# Shaping a minibinder for a Limnohabitans esterase

The target is an SGNH hydrolase-type esterase domain-containing protein from an unclassified Limnohabitans. Its binding site is a mostly helical surface that mixes aromatic, small and charged side chains.

Target sequence: MQKHHAWQTMMFVWGRMGLLWLAGLSIAGPGFARCLVMGDSIAQGAGAHAPHCRVMAEKGITTQDWVRRFGVSVERDAHTLDVVLISLGSNDGQNANATNLFKARSLLAQAKTVIWIAPGPKYPARSQILGVAREFGDVVYERPVEQMQDDGVHFDQMGYKRMASVLARY

Starting minibinder, 66 residues: MKLSEEEIEEELKDKKKTLEIAKKLIKQISKNSVSAKEFENGDPDEEDVKYFKNFLRVKLRKRKKK

This is the structural model for those sequences.
Amino acid sequence: MQKHHAWQTMMFVWGRMGLLWLAGLSIAGPGFARCLVMGDSIAQGAGAHAPHCRVMAEKGITTQDWVRRFGVSVERDAHTLDVVLISLGSNDGQNANATNLFKARSLLAQAKTVIWIAPGPKYPARSQILGVAREFGDVVYERPVEQMQDDGVHFDQMGYKRMASVLARY
Amino acid sequence: MKLSEEEIEEELKDKKKTLEIAKKLIKQISKNSVSAKEFENGDPDEEDVKYFKNFLRVKLRKRKKK
């Protein structure tokens, strides 16, 4: 006999709290991410400082594996993108090849602007990335080496924030 | 003077021409890579043609900057 009042009170309190959080998520979610940060752990680090962009990044991923896992979805949605920030190739090792980098880039054919975070001079993929970027007319952004961590691969939070800030130029 | 999307698609219907352009492009990009040689010596399938058509669409859209 009294259970309906307690249930209504509990639903009222929890329902209101849940709706406020869902409404915030809905405002941030629907619409569109007109920017994409994609690729490996460098893209993941930069993406953490670009909260309004989509992030399609995975630590340690090779270019071939990125295309296999994300390629269909990114090609489908590329027409919505004003700007894309890419870090790929550093994990390809001696298997780095222009075909996989070209395939990754070609999936973005309908995006307006594409920016590569170029790997350093010692990476085999660097020259191939520069070649792909040249042929597509893409922007090349050099890593902020002053923010590189002691591992010679990753960056501190300022480095990733500087990488993410490139998105606002386009 | 400018190519519409339909004119771009018409230009791209010739698979043999598309593959010739693609082979030259891959060779230019991959001078220090083995993968370009494999592409040049094989018979690319429809999936490979898609990637090169996408590249050509980007180039054709950008020709206006001349």

All structures and binding outcomes here are computed predictions, not laboratory measurements.

At the start, the binder's second and third helices lie against the target around its Phe102, Glu135 and Phe136. Each design makes replacements in the best binder so far, the incumbent.

## The third helix and nearby positions

Q: Relative to the incumbent, is a design with leucine in place of Lys62 a tighter or a looser binder?

A: Neither; predicted affinity is about the same. The lysine hydrogen-bonds to the backbone of target Phe136, whereas leucine only grazes that residue. The bond appears dispensable.

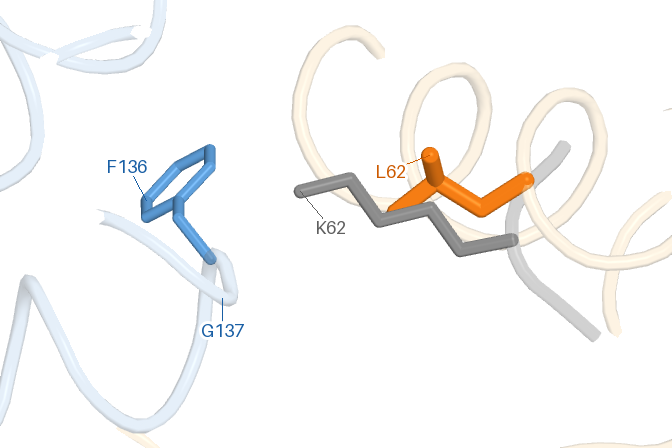
Leucine in place of Lys62 near target Phe136 and Gly137, with the old side chain gray, the new one orange and target residues blue. These views use one predicted model apiece and draw its polar contacts as dashes; some don't hold up in repeat predictions, and the text doesn't count them.

Q: Is the effect of glutamate in place of Asp43 on affinity positive, negative, or null?

A: Null, as predicted. This loop aspartate has no lasting target contact, and the longer glutamate keeps the charge while just reaching target Thr99. Binder Ile26 also settles against that threonine, without evident benefit.

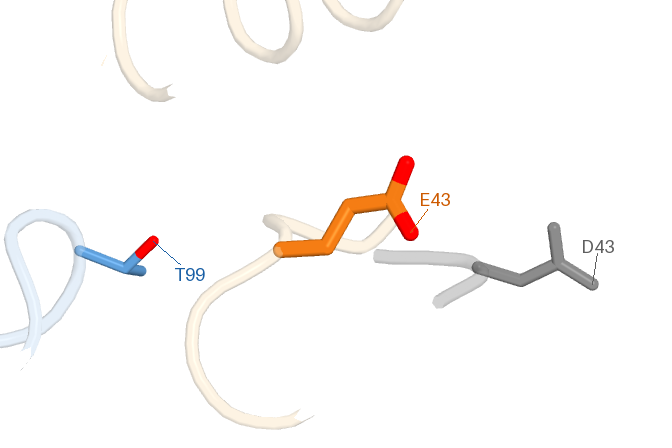
Glutamate in place of Asp43 near target Thr99, with the old binder overlaid on the new pose.

Q: With glutamate in place of Arg61, would the binder lose grip?

A: No, its predicted grip stays about the same. The third-helix arginine only brushes target Ala109, and glutamate finds no steady partner, so reversing the charge probably disturbs little.

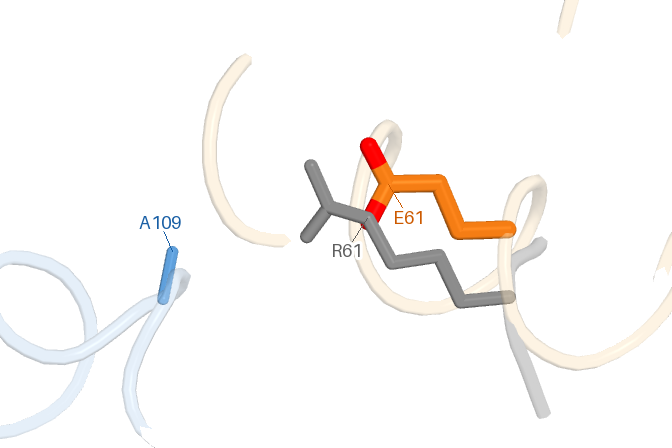
Glutamate in place of Arg61, with target Ala109.

Q: Would arginine in place of Asn54 disrupt binding?

A: No, modelled binding looks undisturbed. From the third helix, asparagine hydrogen-bonds to target Glu75 and the Ser106 backbone, and rests against Ser106 and Ala109. Arginine still meets Ser106 and forms a salt bridge with Glu75, while binder Lys50 loses its own bridge to that glutamate. The gains and losses may cancel.

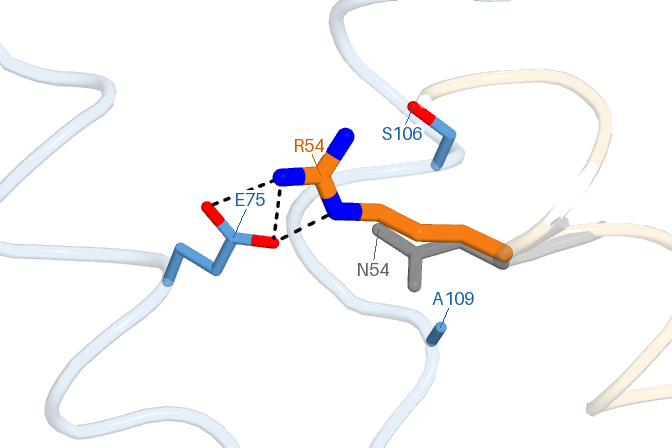
Arginine in place of Asn54, with target Glu75, Ser106 and Ala109.

Q: Does methionine in place of Lys62 make a tighter or a looser binder?

A: Neither; computed affinity roughly matches the incumbent's. Methionine skims target Phe136 and Gly137 and, like leucine, cannot supply lysine's hydrogen bond to the backbone. Again that bond seems to matter little.

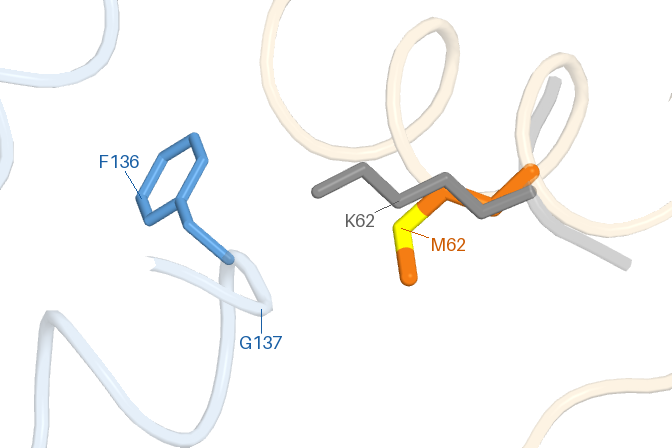
Methionine in place of Lys62, with target Phe136 and Gly137.

## Across the helices and their connecting loop

Q: Is the effect of alanine in place of Ser30, with proline in place of Lys50, positive, negative, or null?

A: Null, by prediction. The second-helix serine's faint touch on target Ala98 disappears, as does the lysine's salt bridge with target Glu75. Proline often strains a helix, but may be tolerated this near the start of the third.

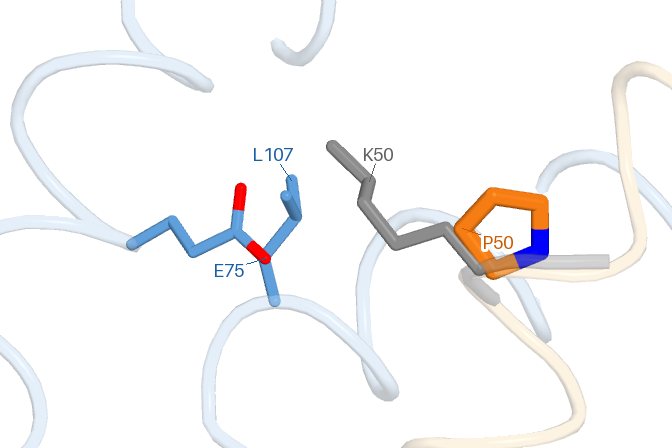
Proline in place of Lys50, with target Glu75 and Leu107.

Q: With asparagine in place of both Leu25 and Tyr51, would the binder lose grip?

A: Yes, its predicted grip loosens greatly. Leucine on the second helix lies against target Phe102 and Glu135, while tyrosine on the third covers target Lys103, Ser106 and Leu107. With small polar side chains there, no reliable bound arrangement emerges. Lost packing is the likely cause, though neither replacement can be blamed individually.

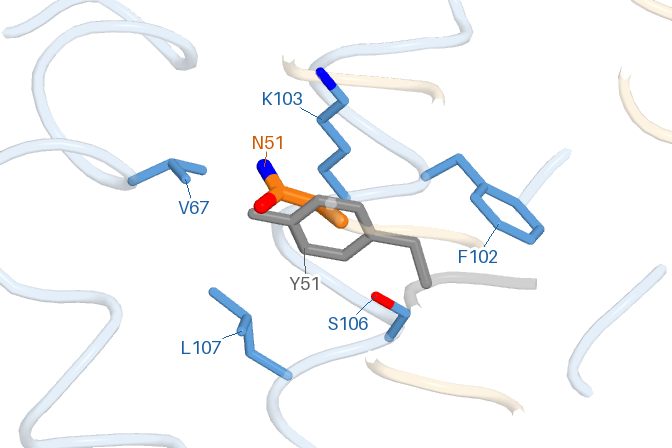
Asparagine in place of Tyr51, overlaid on the earlier pose, with target Val67, Phe102, Lys103, Ser106 and Leu107.

Q: Would aspartate in place of Ser35 disrupt binding?

A: No, it enhances predicted binding. The loop serine has no stable target contact, whereas aspartate rests against target Pro124, which may give the loop a foothold. This design becomes the incumbent, carrying Asp35 forward.

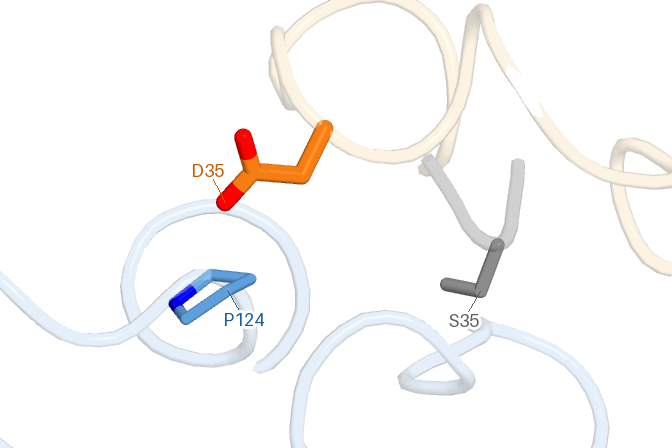
Aspartate in place of Ser35 near target Pro124, with the old binder overlaid on the new pose.

Q: Does phenylalanine in place of Pro44 make a tighter or a looser binder?

A: Neither; expected affinity is about level with the incumbent's. The loop proline grazes target Thr99, and phenylalanine makes no lasting contact. A large hydrophobic ring presumably adds little without a surface to cover.

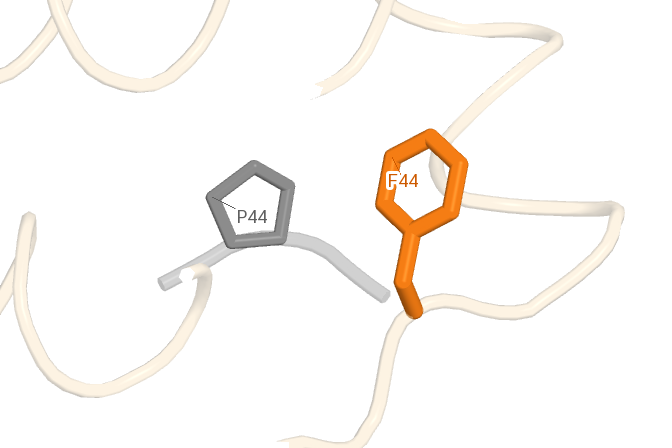
Phenylalanine in place of Pro44, with the old binder overlaid on the new pose.

Q: Is the effect of proline in place of Ile29, with serine in place of Ala36, positive, negative, or null?

A: Strongly negative, in the prediction. The isoleucine nestles among target Ala98, Gln128, Gly131, Val132 and Glu135, while the loop alanine has no steady partner. The altered binder cannot be placed with confidence. Proline plausibly removes packing and distorts the second helix, but it is not tested alone.

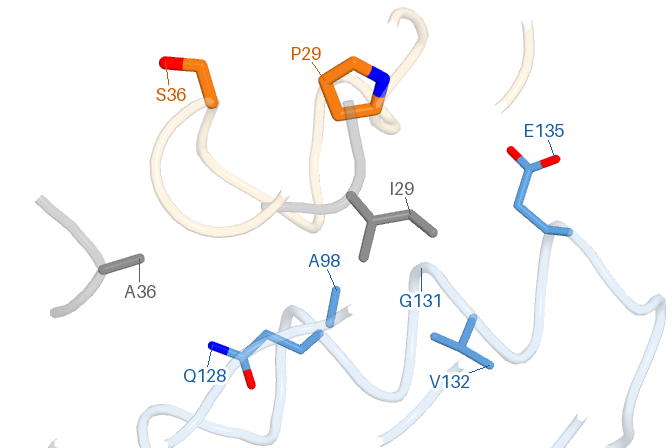
Proline in place of Ile29 and serine in place of Ala36, with target Ala98, Gln128, Gly131, Val132 and Glu135.

Q: With alanine in place of Ser30 and serine in place of Tyr51, would the binder lose grip?

A: Yes, its modelled grip loosens. Position 30 brushes target Ala98 either way. At 51, a hydrogen bond to target Ser106 replaces the ring's broad contact with target Lys103, Ser106 and Leu107. That looks like a poor trade, although the alanine may also contribute.

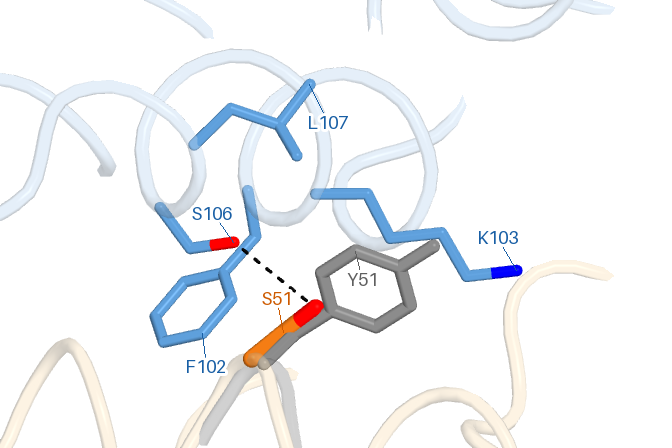
Serine in place of Tyr51, with target Phe102, Lys103, Ser106 and Leu107.

Q: Would phenylalanine in place of Asp35 disrupt binding?

A: Yes, predicted binding weakens. The ring lies against target Ala98 instead of Pro124. Meanwhile, binder Ile26 loses target Ala98, and binder Leu25 loses target Phe102 and Glu135. The bulky newcomer may win its contact by displacing the second helix.

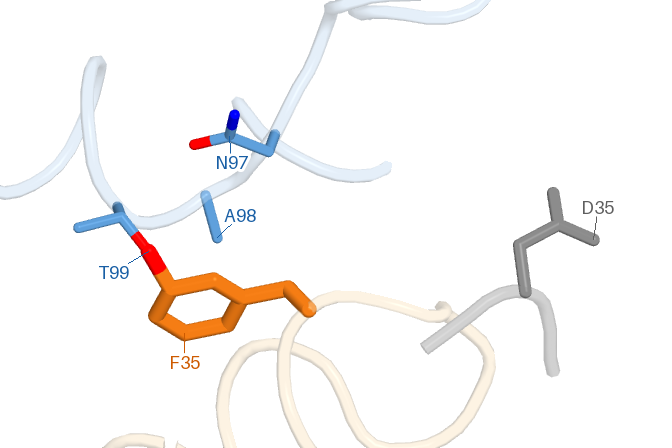
Phenylalanine in place of Asp35 near target Asn97, Ala98 and Thr99, with the old binder overlaid on the new pose.

Q: Does alanine in place of Ser30, on its own, make a tighter or a looser binder?

A: Looser, as computed. Only a faint touch on target Ala98 disappears, which hardly explains the result. The same replacement is tolerated alongside Pro50 in the starting binder, so its cost may depend on context. It also means the decline seen with Ser51 cannot be assigned simply to the missing tyrosine.

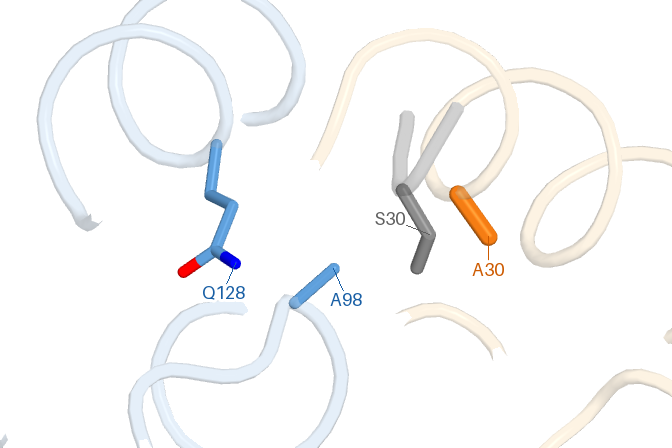
Alanine in place of Ser30, with target Ala98 and Gln128.

## Along the second and third helices

Q: Is the effect of valine in place of Gln28, with methionine in place of Val58, positive, negative, or null?

A: Positive, by prediction. Unlike the glutamine, Val28 lightly touches target Arg134 and Glu135. Met58 covers target Ala109 and Phe136, as valine does, but with a longer, more flexible chain. Binder Ile29 gains contact with target Phe102, while binder Asn54 leaves target Ala109 and binder Lys62 loses its hydrogen bond. A better hydrophobic fit may outweigh those losses, though the credit cannot be divided. Both replacements pass into the new incumbent.

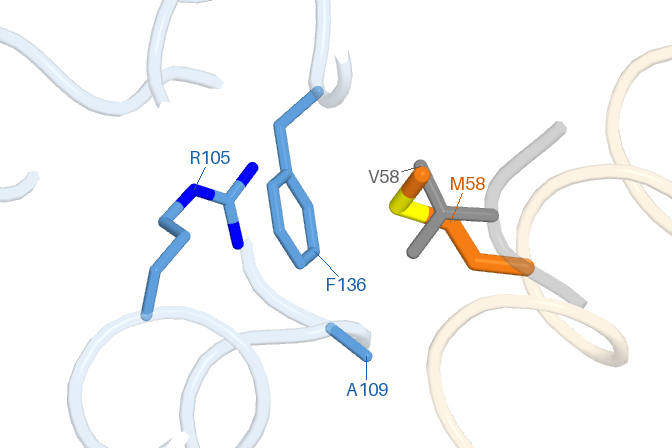
Methionine in place of Val58, with target Arg105, Ala109 and Phe136.

Q: With phenylalanine in place of Ile21, would the binder lose grip?

A: No, its predicted grip tightens greatly. Neither side chain at this second-helix position keeps contact with the target, so the interface contacts offer no explanation. The larger ring might steady the binder's own fold. The incumbent now includes Phe21.

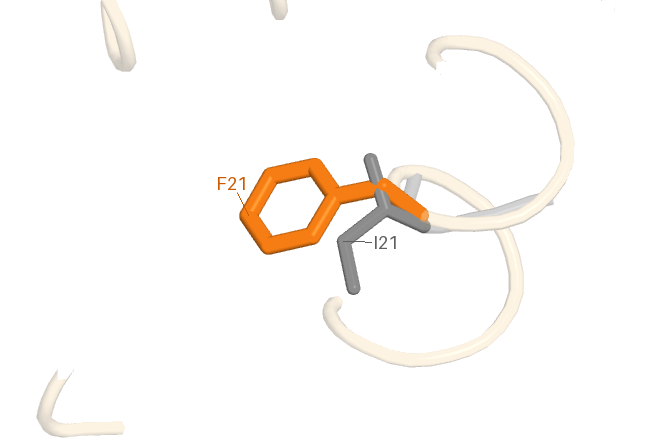
Phenylalanine in place of Ile21.

Q: Would leucine in place of Ile26, with serine in place of Lys31, disrupt binding?

A: Yes, computed binding suffers. Isoleucine meets target Ala98, Thr99 and Phe102, but the differently branched leucine misses Phe102. Position 31 has no steady target contact in either form. Binder Gly42 also loses its backbone hydrogen bond to target Thr99. New contacts, from binder Val28 to target Arg134 and binder Tyr51 to target Phe102, apparently fail to compensate. Shape at 26 is a plausible cause, though the serine may share responsibility.

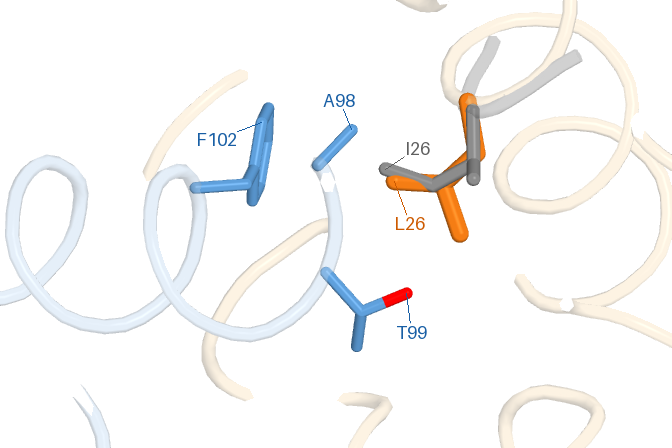
Leucine in place of Ile26, with target Ala98, Thr99 and Phe102.

Q: Does glutamate in place of Asp48 make a tighter or a looser binder?

A: Looser, as modelled. Both acids lean from the third helix against target Lys103 and form a salt bridge with it, so the contacts leave the decline unexplained. The longer side chain may be costlier to hold in position.

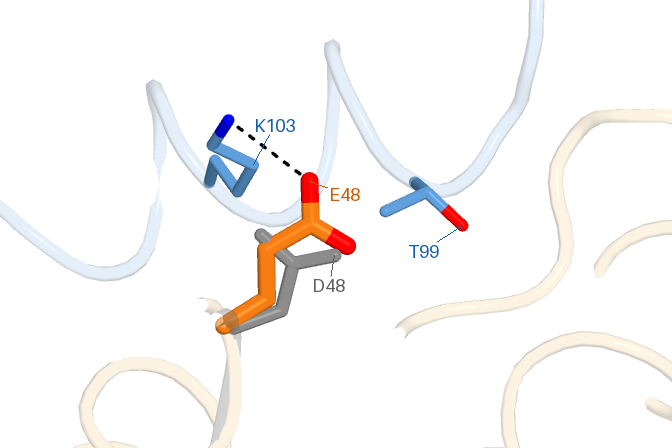
Glutamate in place of Asp48, with target Thr99 and Lys103.

Q: Is the effect of arginine in place of Lys23 positive, negative, or null?

A: Null, in the prediction. Neither side chain engages the target from this spot on the second helix, and the positive charge is preserved, so the interface probably feels little difference. The incumbent stays.

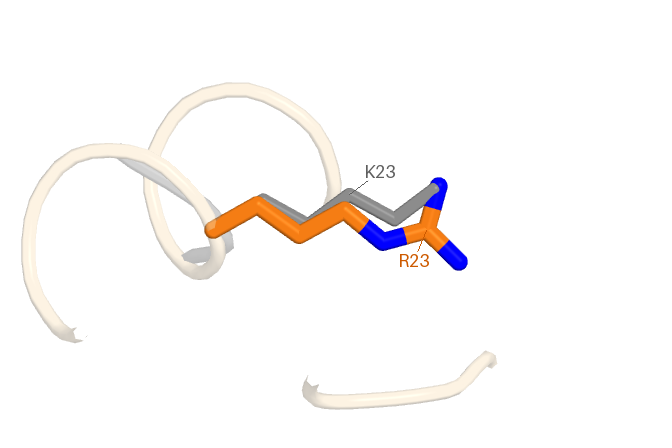
Arginine in place of Lys23.

Q: With arginine in place of Phe52, would the binder lose grip?

A: Yes, its expected grip loosens drastically. The third-helix phenylalanine sits against target Phe102, and with arginine no dependable bound structure emerges. Trading a ring for a charge in this hydrophobic contact is probably costly.

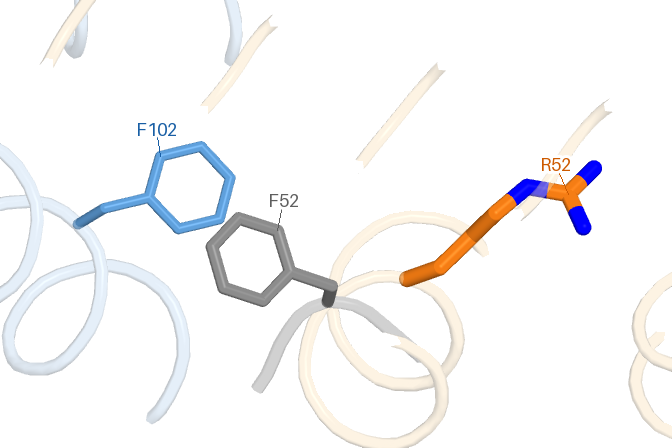
Arginine in place of Phe52, with target Phe102.

## The whole interface

The best design has phenylalanine in place of Ile21, valine in place of Gln28, aspartate in place of Ser35 and methionine in place of Val58. It is predicted to bind far better than the starting binder, with a confidently modelled interface.

Final sequence: MKLSEEEIEEELKDKKKTLEFAKKLIKVISKNSVDAKEFENGDPDEEDVKYFKNFLRMKLRKRKKK

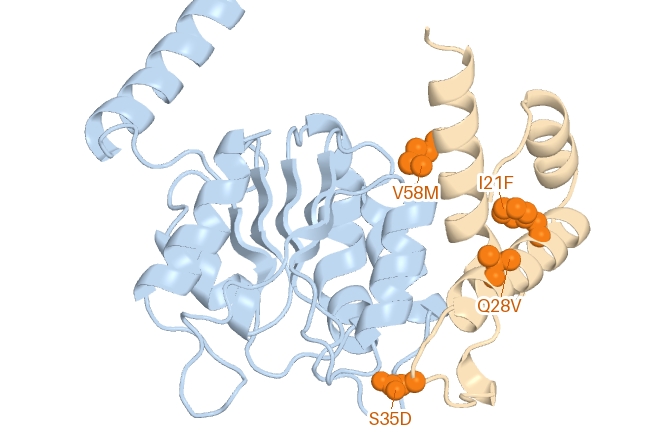
The final complex, with the target pale blue, the binder pale orange and side chains that differ from the start as orange spheres.

The predictions favor a hydrophobic cluster around target Phe102, supplied by binder Leu25, Ile26, Ile29, Phe52 and Phe55. Beside it, binder Tyr51 spreads over target Lys103, Ser106 and Leu107, and aspartate at binder position 48 suits target Lys103 better than glutamate does. Farther out, they favor binder Asp35 against target Pro124, serine at 30, valine at 28 together with methionine at 58, and phenylalanine at 21 despite its lack of steady target contact.

Binder positions 23, 43, 44, 54, 61 and 62 accept the replacements tried with little predicted effect. The predictions argue against arginine at 52 and a bulky ring at 35 and, on the evidence of paired replacements only, against small polar residues at 25 and 51, leucine at 26 and proline at 29.